# Side-chain replacements in a nanobody against dihydroneopterin aldolase

The starting design is a 117-residue nanobody (VHH), modelled against dihydroneopterin aldolase from Hyphomicrobiales. Its CDR1 and CDR2 lie against a helical surface of the target, while CDR3 runs alongside the end of the target chain. Every structure and binding effect described here is computed, and none has been measured.

Target sequence: MNVTRTVIVRNLSIPISIGVHEHEKHGPQRLLVSVEAEIEPAGRADDRLDTTLDYDLICDFIRAQARQPHVELQETVARRVLDFTLGLPGVVKVMVETRKPDVFDDCDYVGSRLSAKVTK

Starting nanobody: EVQLVESGGGLVQPGGSLRLSCVGSGRTDNILFSGWYRQAPGQEPEFLARINNFDYIIYADSVKGRFTISRDLAKSTVYLQMDYLKPEDTAVYYCNAVSAEELEFAWGQGTQVTVSS

Predicted starting complex, target first:
Amino acid sequence: MNVTRTVIVRNLSIPISIGVHEHEKHGPQRLLVSVEAEIEPAGRADDRLDTTLDYDLICDFIRAQARQPHVELQETVARRVLDFTLGLPGVVKVMVETRKPDVFDDCDYVGSRLSAKVTK
Amino acid sequence: EVQLVESGGGLVQPGGSLRLSCVGSGRTDNILFSGWYRQAPGQEPEFLARINNFDYIIYADSVKGRFTISRDLAKSTVYLQMDYLKPEDTAVYYCNAVSAEELEFAWGQGTQVTVSS
Repeated sequence: MNVTRTVIVRNLSIPISIGVHEHEKHGPQRLLVSVEAEIEPAGRADDRLDTTLDYDLICDFIRAQARQPHVELQETVARRVLDFTLGLPGVVKVMVETRKPDVFDDCDYVGSRLSAKVTK
Repeated sequence: EVQLVESGGGLVQPGGSLRLSCVGSGRTDNILFSGWYRQAPGQEPEFLARINNFDYIIYADSVKGRFTISRDLAKSTVYLQMDYLKPEDTAVYYCNAVSAEELEFAWGQGTQVTVSS
């Protein structure tokens, strides 16, 4: 049986200084960040860590984005999280999605999604 | 495309130190992470250390406290400082890296480290 393992962080909410518009530069807004990180199965001479430690690292990195200077685009935050997560041992595929739920009254959110896969 | 070349290997007595260098060339402008592995004859490759572009560092338990990874972005170089070397550290040492553009491992050719009593 070939079983894959995915570590998931779903909609971690951070207060972050983000956006291109002037009204967005006067205080933080909620950004929801989700990550799915696929872990390589056993059988390679690869560095692997306990999955519990992996999602703690991911969540801590996401929370650290709230302390960064103002960013204009959701893609900037998503790319930082993607790049960090791809560098974790054993990770072969990552999806990162961000959501701004407070932008418009008539939609649930506007968001950005990035995905990448590392090939051997 | 990224090309990697290791250097700094050699013969050293037990308890000694070596510093390995991994110089990158070509498309080195967006490296996501770099690392070091080693392989002794007849053995599977062993992970040693990794550093990403946010300076997060992971070490294998077997070398923690003895080996230190670092990098110099201006020189496109990653280092492995190896202290308190033991005969068991004898191996060919390889560096690797993954770039954002290719998302594929690039490997160096390796450098021999021999620790002999």

Numbering runs sequentially along each chain and follows no antibody scheme. In CDR1, Leu32 rests on target Asp83, and Phe33 covers target Leu86 and Gly87. In CDR2, Arg50 lies over target Gly87, Phe54 meets target Phe61, Arg80, Asp83 and Phe84, Tyr56 leans on target Phe84, and Ile58 reaches target Leu49 and Pro89.

In CDR3, Leu103 and Phe105 form backbone hydrogen bonds with target Thr119. Val98 and Phe105 touch target Val118, and Phe105 also meets target Lys120. From the framework, Tyr37 hydrogen-bonds to target Asp46 and Pro45 contacts target Ala45.

## Around target Asp83 and Gly87

The first mutant is R50I/E104L. Binder Arg50 lies against target Gly87, while Glu104 in CDR3 only grazes target Thr119 and Lys120. This mutant is predicted to bind far less avidly than the starting design, and it has no reliable placement on the target. Both replacements trade a charged side chain for a hydrophobic one. Losing the reach of arginine is a plausible cause, but the two effects cannot be separated.

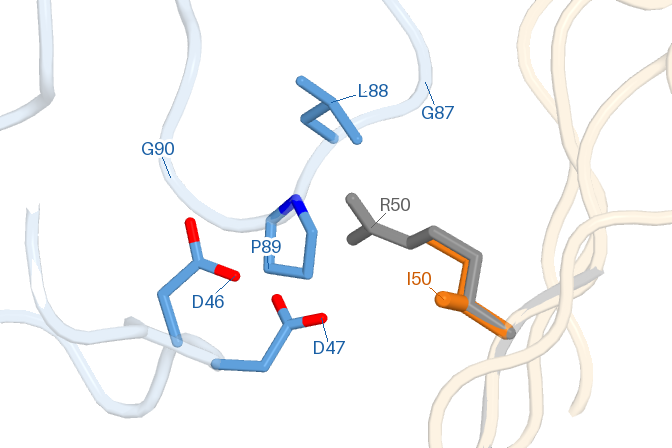
R50I laid onto the earlier pose near target Gly87, Leu88 and Pro89, with the old side chain gray, the new one orange and target residues blue. In every panel, a dashed line is a polar contact in that particular model; a bond that most other predictions lack is treated as absent in the text.

L32V shortens the CDR1 leucine that rests on target Asp83. The modelled complex appears much less stable than the running best, which is still the starting design. No dependable binding arrangement emerges. Valine is only one carbon smaller, so the inference is that this position needs enough hydrophobic length to reach the helix.

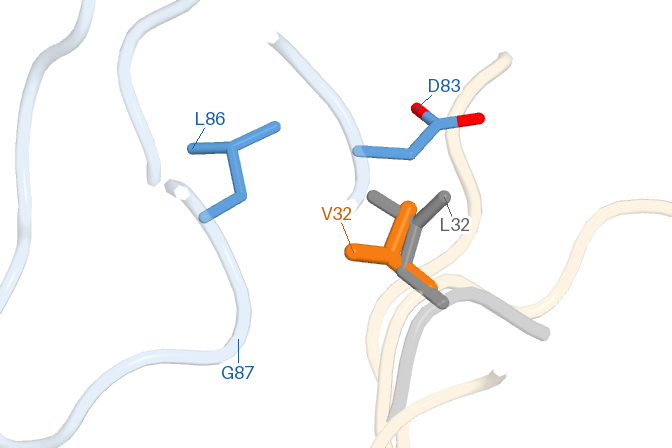
L32V beside target Asp83, Leu86 and Gly87.

N53K/A100S changes two peripheral residues: Asn53 in CDR2 brushes target Asp83, and Ala100 in CDR3 brushes target Arg79. Introducing the pair increases predicted affinity, and this mutant becomes the running best. Lys53 now lies against Asp83 and forms a salt bridge with it, while Ser100 stays as marginal as the alanine. A long, positive side chain suits an exposed carboxylate, making lysine the likelier contributor, although neither replacement is tested alone.

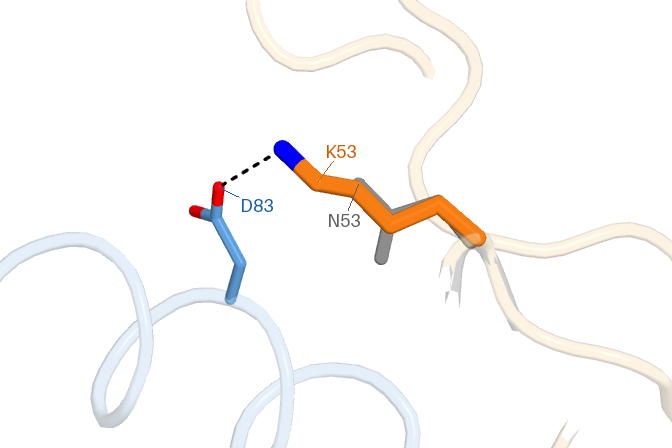
N53K next to target Asp83.

In L32I/I57L, binder Leu32 starts out against target Asp83, and binder Ile57 in CDR2 has no lasting target contact. With these replacements, the binder is expected to grip better, so both are carried forward. Ile32 still meets Asp83, and binder Leu57 remains uninvolved, so the contacts do not explain the gain. Isoleucine does keep the size of leucine, which fits the idea that valine is too small.

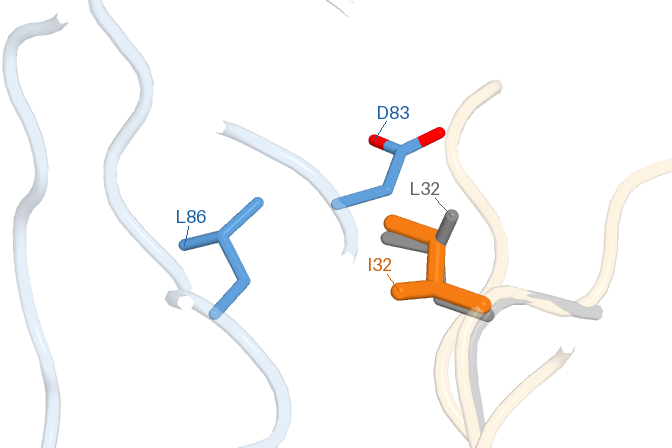
L32I with target Asp83 and Leu86.

## The aromatic patch and its neighbours

I32H/F54Y alters both Ile32, on target Asp83, and Phe54, which nestles among target Phe61, Arg80, Asp83 and Phe84. Predicted affinity is far lower than for the running best, and the binder finds no convincing position. Histidine puts a polar ring in place of an aliphatic contact, and tyrosine adds a hydroxyl to a closely surrounded ring. Either could be responsible.

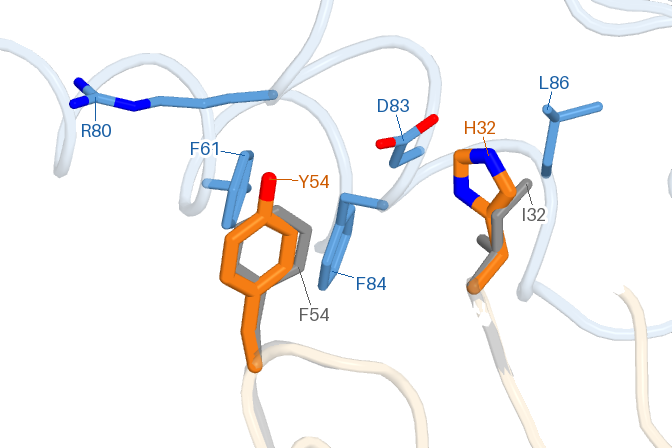
F54Y and I32H laid onto the earlier pose, with target Phe61, Arg80, Asp83, Phe84 and Leu86.

N52Q/L103F lengthens Asn52 in CDR2, which lightly touches target Phe84, and enlarges Leu103, which hydrogen-bonds through its backbone to target Thr119. By prediction, this mutant should bind much less avidly than the running best. Its position on the target is uncertain. Phenylalanine can make the same backbone bonds as leucine, so added bulk at one site or the other is a reasonable suspect.

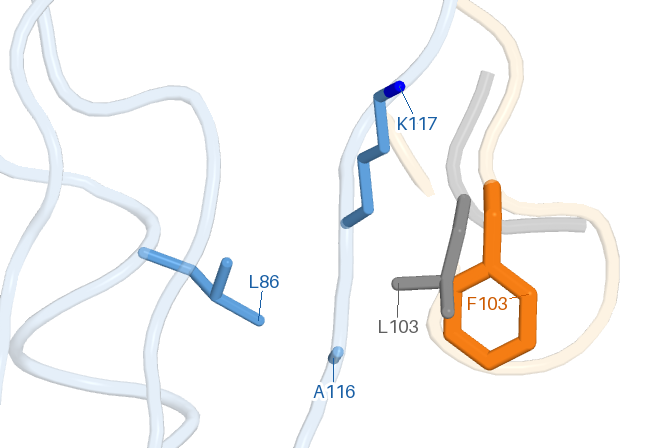
L103F laid onto the earlier pose near target Leu86, Ala116 and Lys117.

F33V/Y56W replaces two aromatic residues. Phe33 covers target Leu86 and Gly87, and in the running best Tyr56 contacts target Leu57 and Phe84. The computed complex appears far less stable, with no trustworthy geometry. Valine probably cannot cover the area that the phenyl ring does, and tryptophan may crowd its neighbours, but the pair does not show which matters.

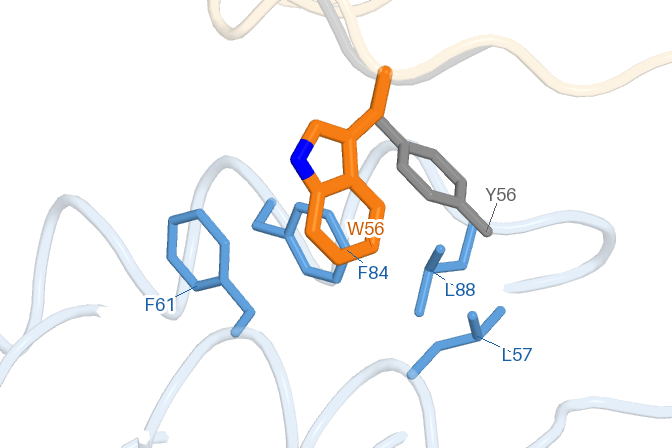
Y56W laid onto the earlier pose among target Leu57, Phe61, Phe84 and Leu88.

N52D/V98P changes Asn52, at the edge of target Phe84, and Val98, which sits against target Val118. Introducing them sharply decreases predicted affinity and leaves the binding mode unresolved. Aspartate would bring a negative charge near an aromatic ring, while proline removes a backbone NH and could distort the base of CDR3. Both explanations are conjecture.

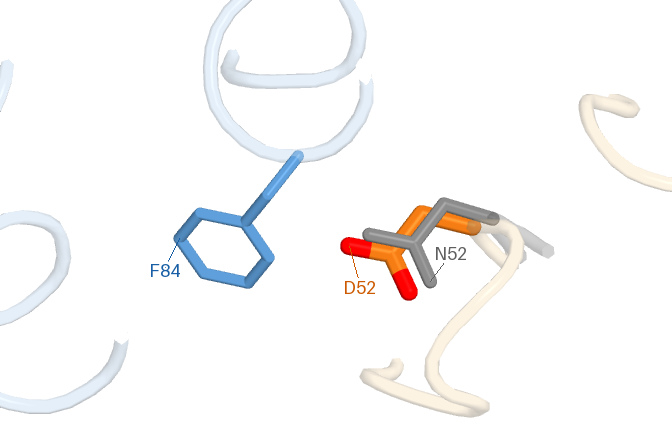
N52D laid onto the earlier pose beside target Phe84.

## CDR2 and the target's Leu88–Pro89 loop

I58Y replaces a CDR2 isoleucine that, in the running best, contacts target Leu88 and Pro89. With I58Y, the binder is predicted to grip better, and this becomes the new running best. Tyr58 keeps both partners, and further contacts appear elsewhere: binder Ile32 with target Leu86, framework Phe47 with target Pro89, and binder Tyr56 with target Phe61. Aromatic rings often sit well against proline, and the broader side chain may settle the whole binder more snugly.

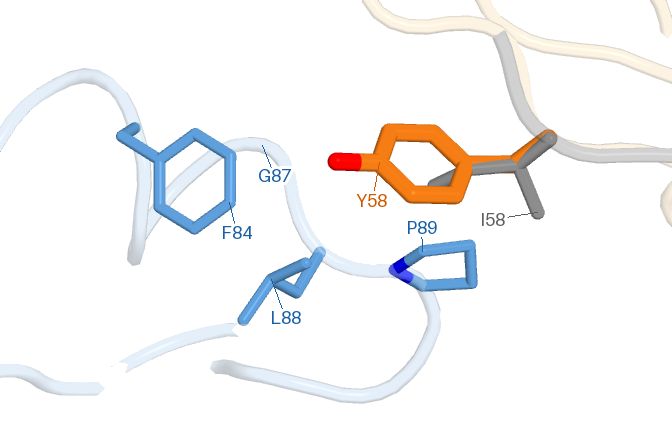
I58Y with target Phe84, Gly87, Leu88 and Pro89.

R50K keeps the positive charge of Arg50, which by now both lies against target Gly87 and hydrogen-bonds to its backbone. Computed affinity is lower than for the running best. Lys50 still touches Gly87 but makes no hydrogen bond, and binder Phe47 loses target Pro89. A potentially repulsive approach between binder Asp61 and target Asp50 also disappears, without rescuing the mutant. Charge alone seems insufficient here, probably because the longer, forked guanidinium group reaches the backbone more readily.

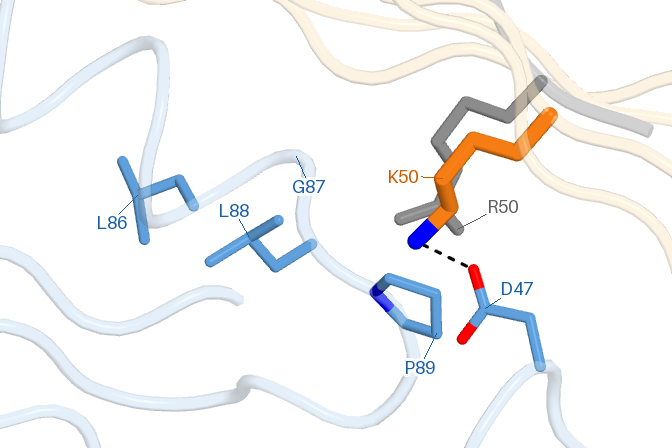
R50K near target Leu86, Gly87, Leu88 and Pro89.

Y56D replaces the tyrosine that spans target Phe61 and Phe84. This mutant is expected to bind far less avidly than the running best. The binder adopts a different pose, in which Asp56 has no persistent partner. A short, charged side chain is a poor match for two phenyl rings, and losing that hydrophobic contact probably unseats CDR2.

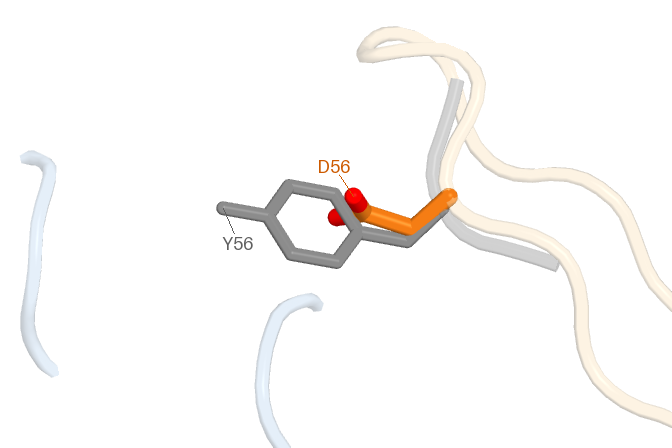
Y56D, with the old binder laid onto the new pose and no target residue near enough to draw.

## Contacts across the three CDRs

I32Y puts an aromatic ring in place of Ile32, which touches target Asp83 and Leu86. The predicted complex appears much less stable than the running best, and no well-defined arrangement is found. Tyrosine is probably too large for this spot. Taken with L32V, it suggests a narrow size window around leucine and isoleucine.

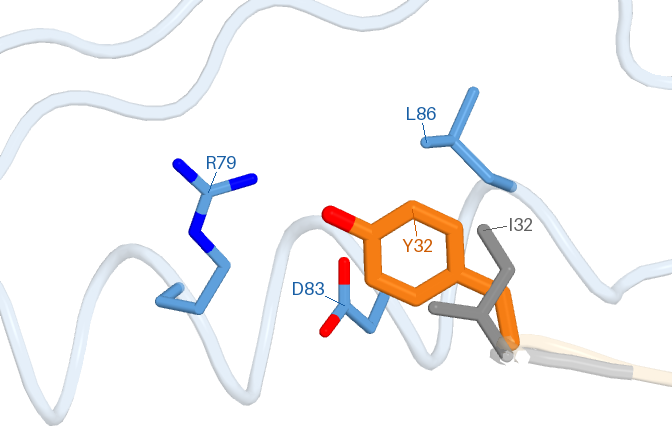
I32Y laid onto the earlier pose by target Arg79, Asp83 and Leu86.

R50T/Y58I removes Arg50, with its hydrogen bond to target Gly87, and returns Tyr58, on target Leu88 and Pro89, to isoleucine. The pair decreases modelled affinity. Thr50 only skims Gly87, Ile58 keeps just Pro89, and binder Ile32 loses target Leu86. This agrees with the earlier single replacements at both positions, though their shares are unknown. The drop is milder than with R50I/E104L, so losing arginine need not prevent docking.

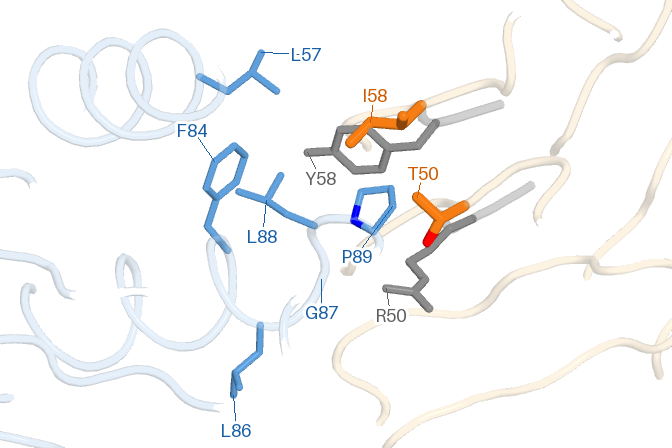
Y58I and R50T with target Phe84, Leu86, Gly87, Leu88 and Pro89.

I32T/L103S swaps two hydrophobic residues for small polar ones. Ile32 contacts target Asp83 and Leu86, and Leu103 pairs its backbone with target Thr119. With these replacements, the binder is predicted to grip far worse. Thr32 keeps only Asp83, and Ser103 merely grazes target Lys117 and Thr119. Binder Phe105 gains contact with target Lys120 but, like position 103, loses its backbone bond to Thr119. The leucine side chain may help hold CDR3 in register, although threonine, about the size of valine, could also account for the loss.

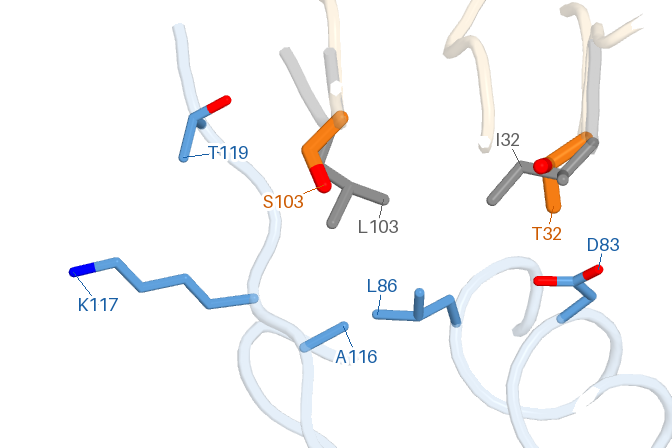
L103S and I32T with target Asp83, Leu86, Ala116, Lys117 and Thr119.

F54L/Y58V takes two rings out of CDR2: Phe54 from among target Phe61, Arg80, Asp83 and Phe84, and Tyr58 from target Leu88 and Pro89. Predicted affinity is far below that of the running best. The binder docks differently, with Leu54 on target Pro89 and Val58 on target Val118. The smaller side chains presumably leave too little contact to hold the original orientation, though neither can be blamed individually.

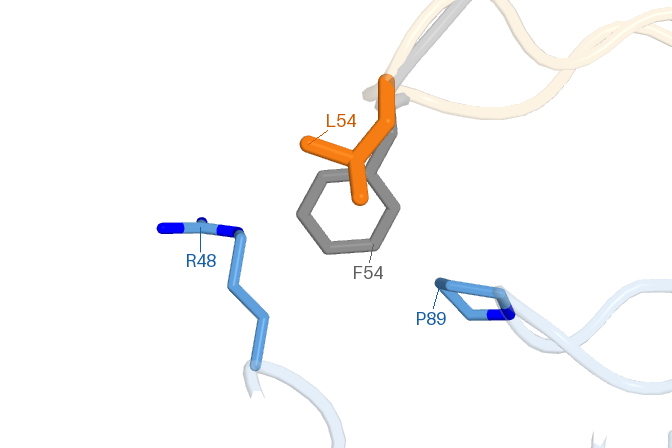
F54L, with the old binder laid onto the new pose, near target Arg48 and Pro89.

R50N/Y58V shortens both Arg50, bonded to the backbone of target Gly87, and Tyr58, on target Leu88 and Pro89. In the prediction, this mutant binds much less avidly than the running best and has no credible docking position. Asparagine can donate hydrogen bonds but probably lacks the reach, and valine offers the loop less surface than tyrosine or isoleucine. Their separate effects remain unknown.

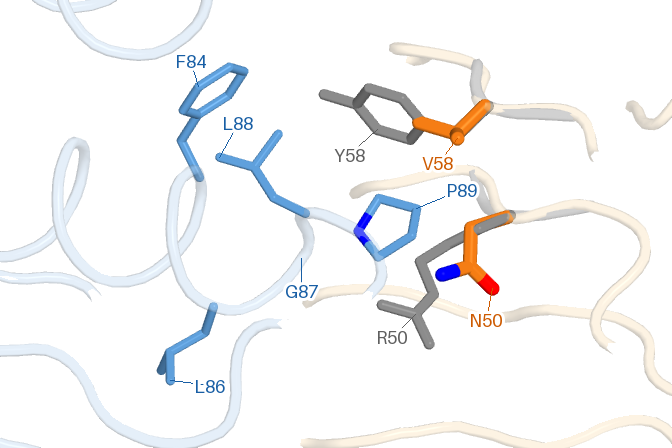
Y58V and R50N laid onto the earlier pose, with target Phe84, Leu86, Gly87, Leu88 and Pro89.

F33L replaces the CDR1 ring that covers target Leu86 and Gly87. The modelled complex appears far less stable than the running best, and its geometry cannot be pinned down. Leucine is still hydrophobic, so shape seems to matter. Glycine leaves the helix backbone exposed, and a flat ring probably covers it better than a branched chain, which would also fit F33V/Y56W.

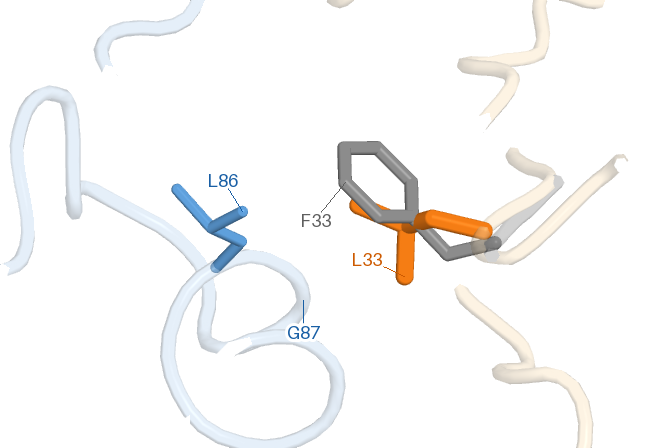
F33L laid onto the earlier pose at target Leu86 and Gly87.

## The whole interface

The best design overall is the mutant obtained with I58Y, which carries L32I/N53K/I57L/I58Y/A100S relative to the start. It is predicted to bind far better than the starting design, and its interface is modelled with confidence.

Final nanobody: EVQLVESGGGLVQPGGSLRLSCVGSGRTDNIIFSGWYRQAPGQEPEFLARINKFDYLYYADSVKGRFTISRDLAKSTVYLQMDYLKPEDTAVYYCNAVSSEELEFAWGQGTQVTVSS

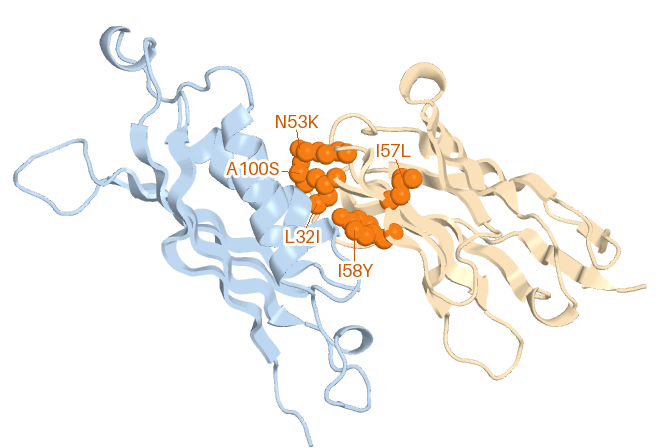
The final complex, with the target pale blue, the binder pale orange and the side chains that differ from the start as orange spheres.

The predictions favor a binder that covers the target's helical patch with closely fitted hydrophobic side chains. That means isoleucine or leucine at binder position 32 by target Asp83 and Leu86, Phe33 over target Leu86 and Gly87, and Phe54 and Tyr56 against target Phe61 and Phe84. Binder Tyr58 and Phe47 extend the cover to target Pro89. Support for Phe54 comes from its contacts and from paired replacements only.

Among polar contacts, the predictions favor arginine at binder position 50 for the backbone of target Gly87, and probably lysine at 53 for target Asp83. CDR3 is best left with Val98 and Phe105 against target Val118, and with the backbones of Leu103 and Phe105 bonded to target Thr119.

The clearest things to avoid are a smaller or much larger residue at binder position 32, loss of the ring at 33, a negative charge at 56, and the assumption that lysine can stand in for Arg50. On this surface, even conservative replacements can carry a large predicted cost.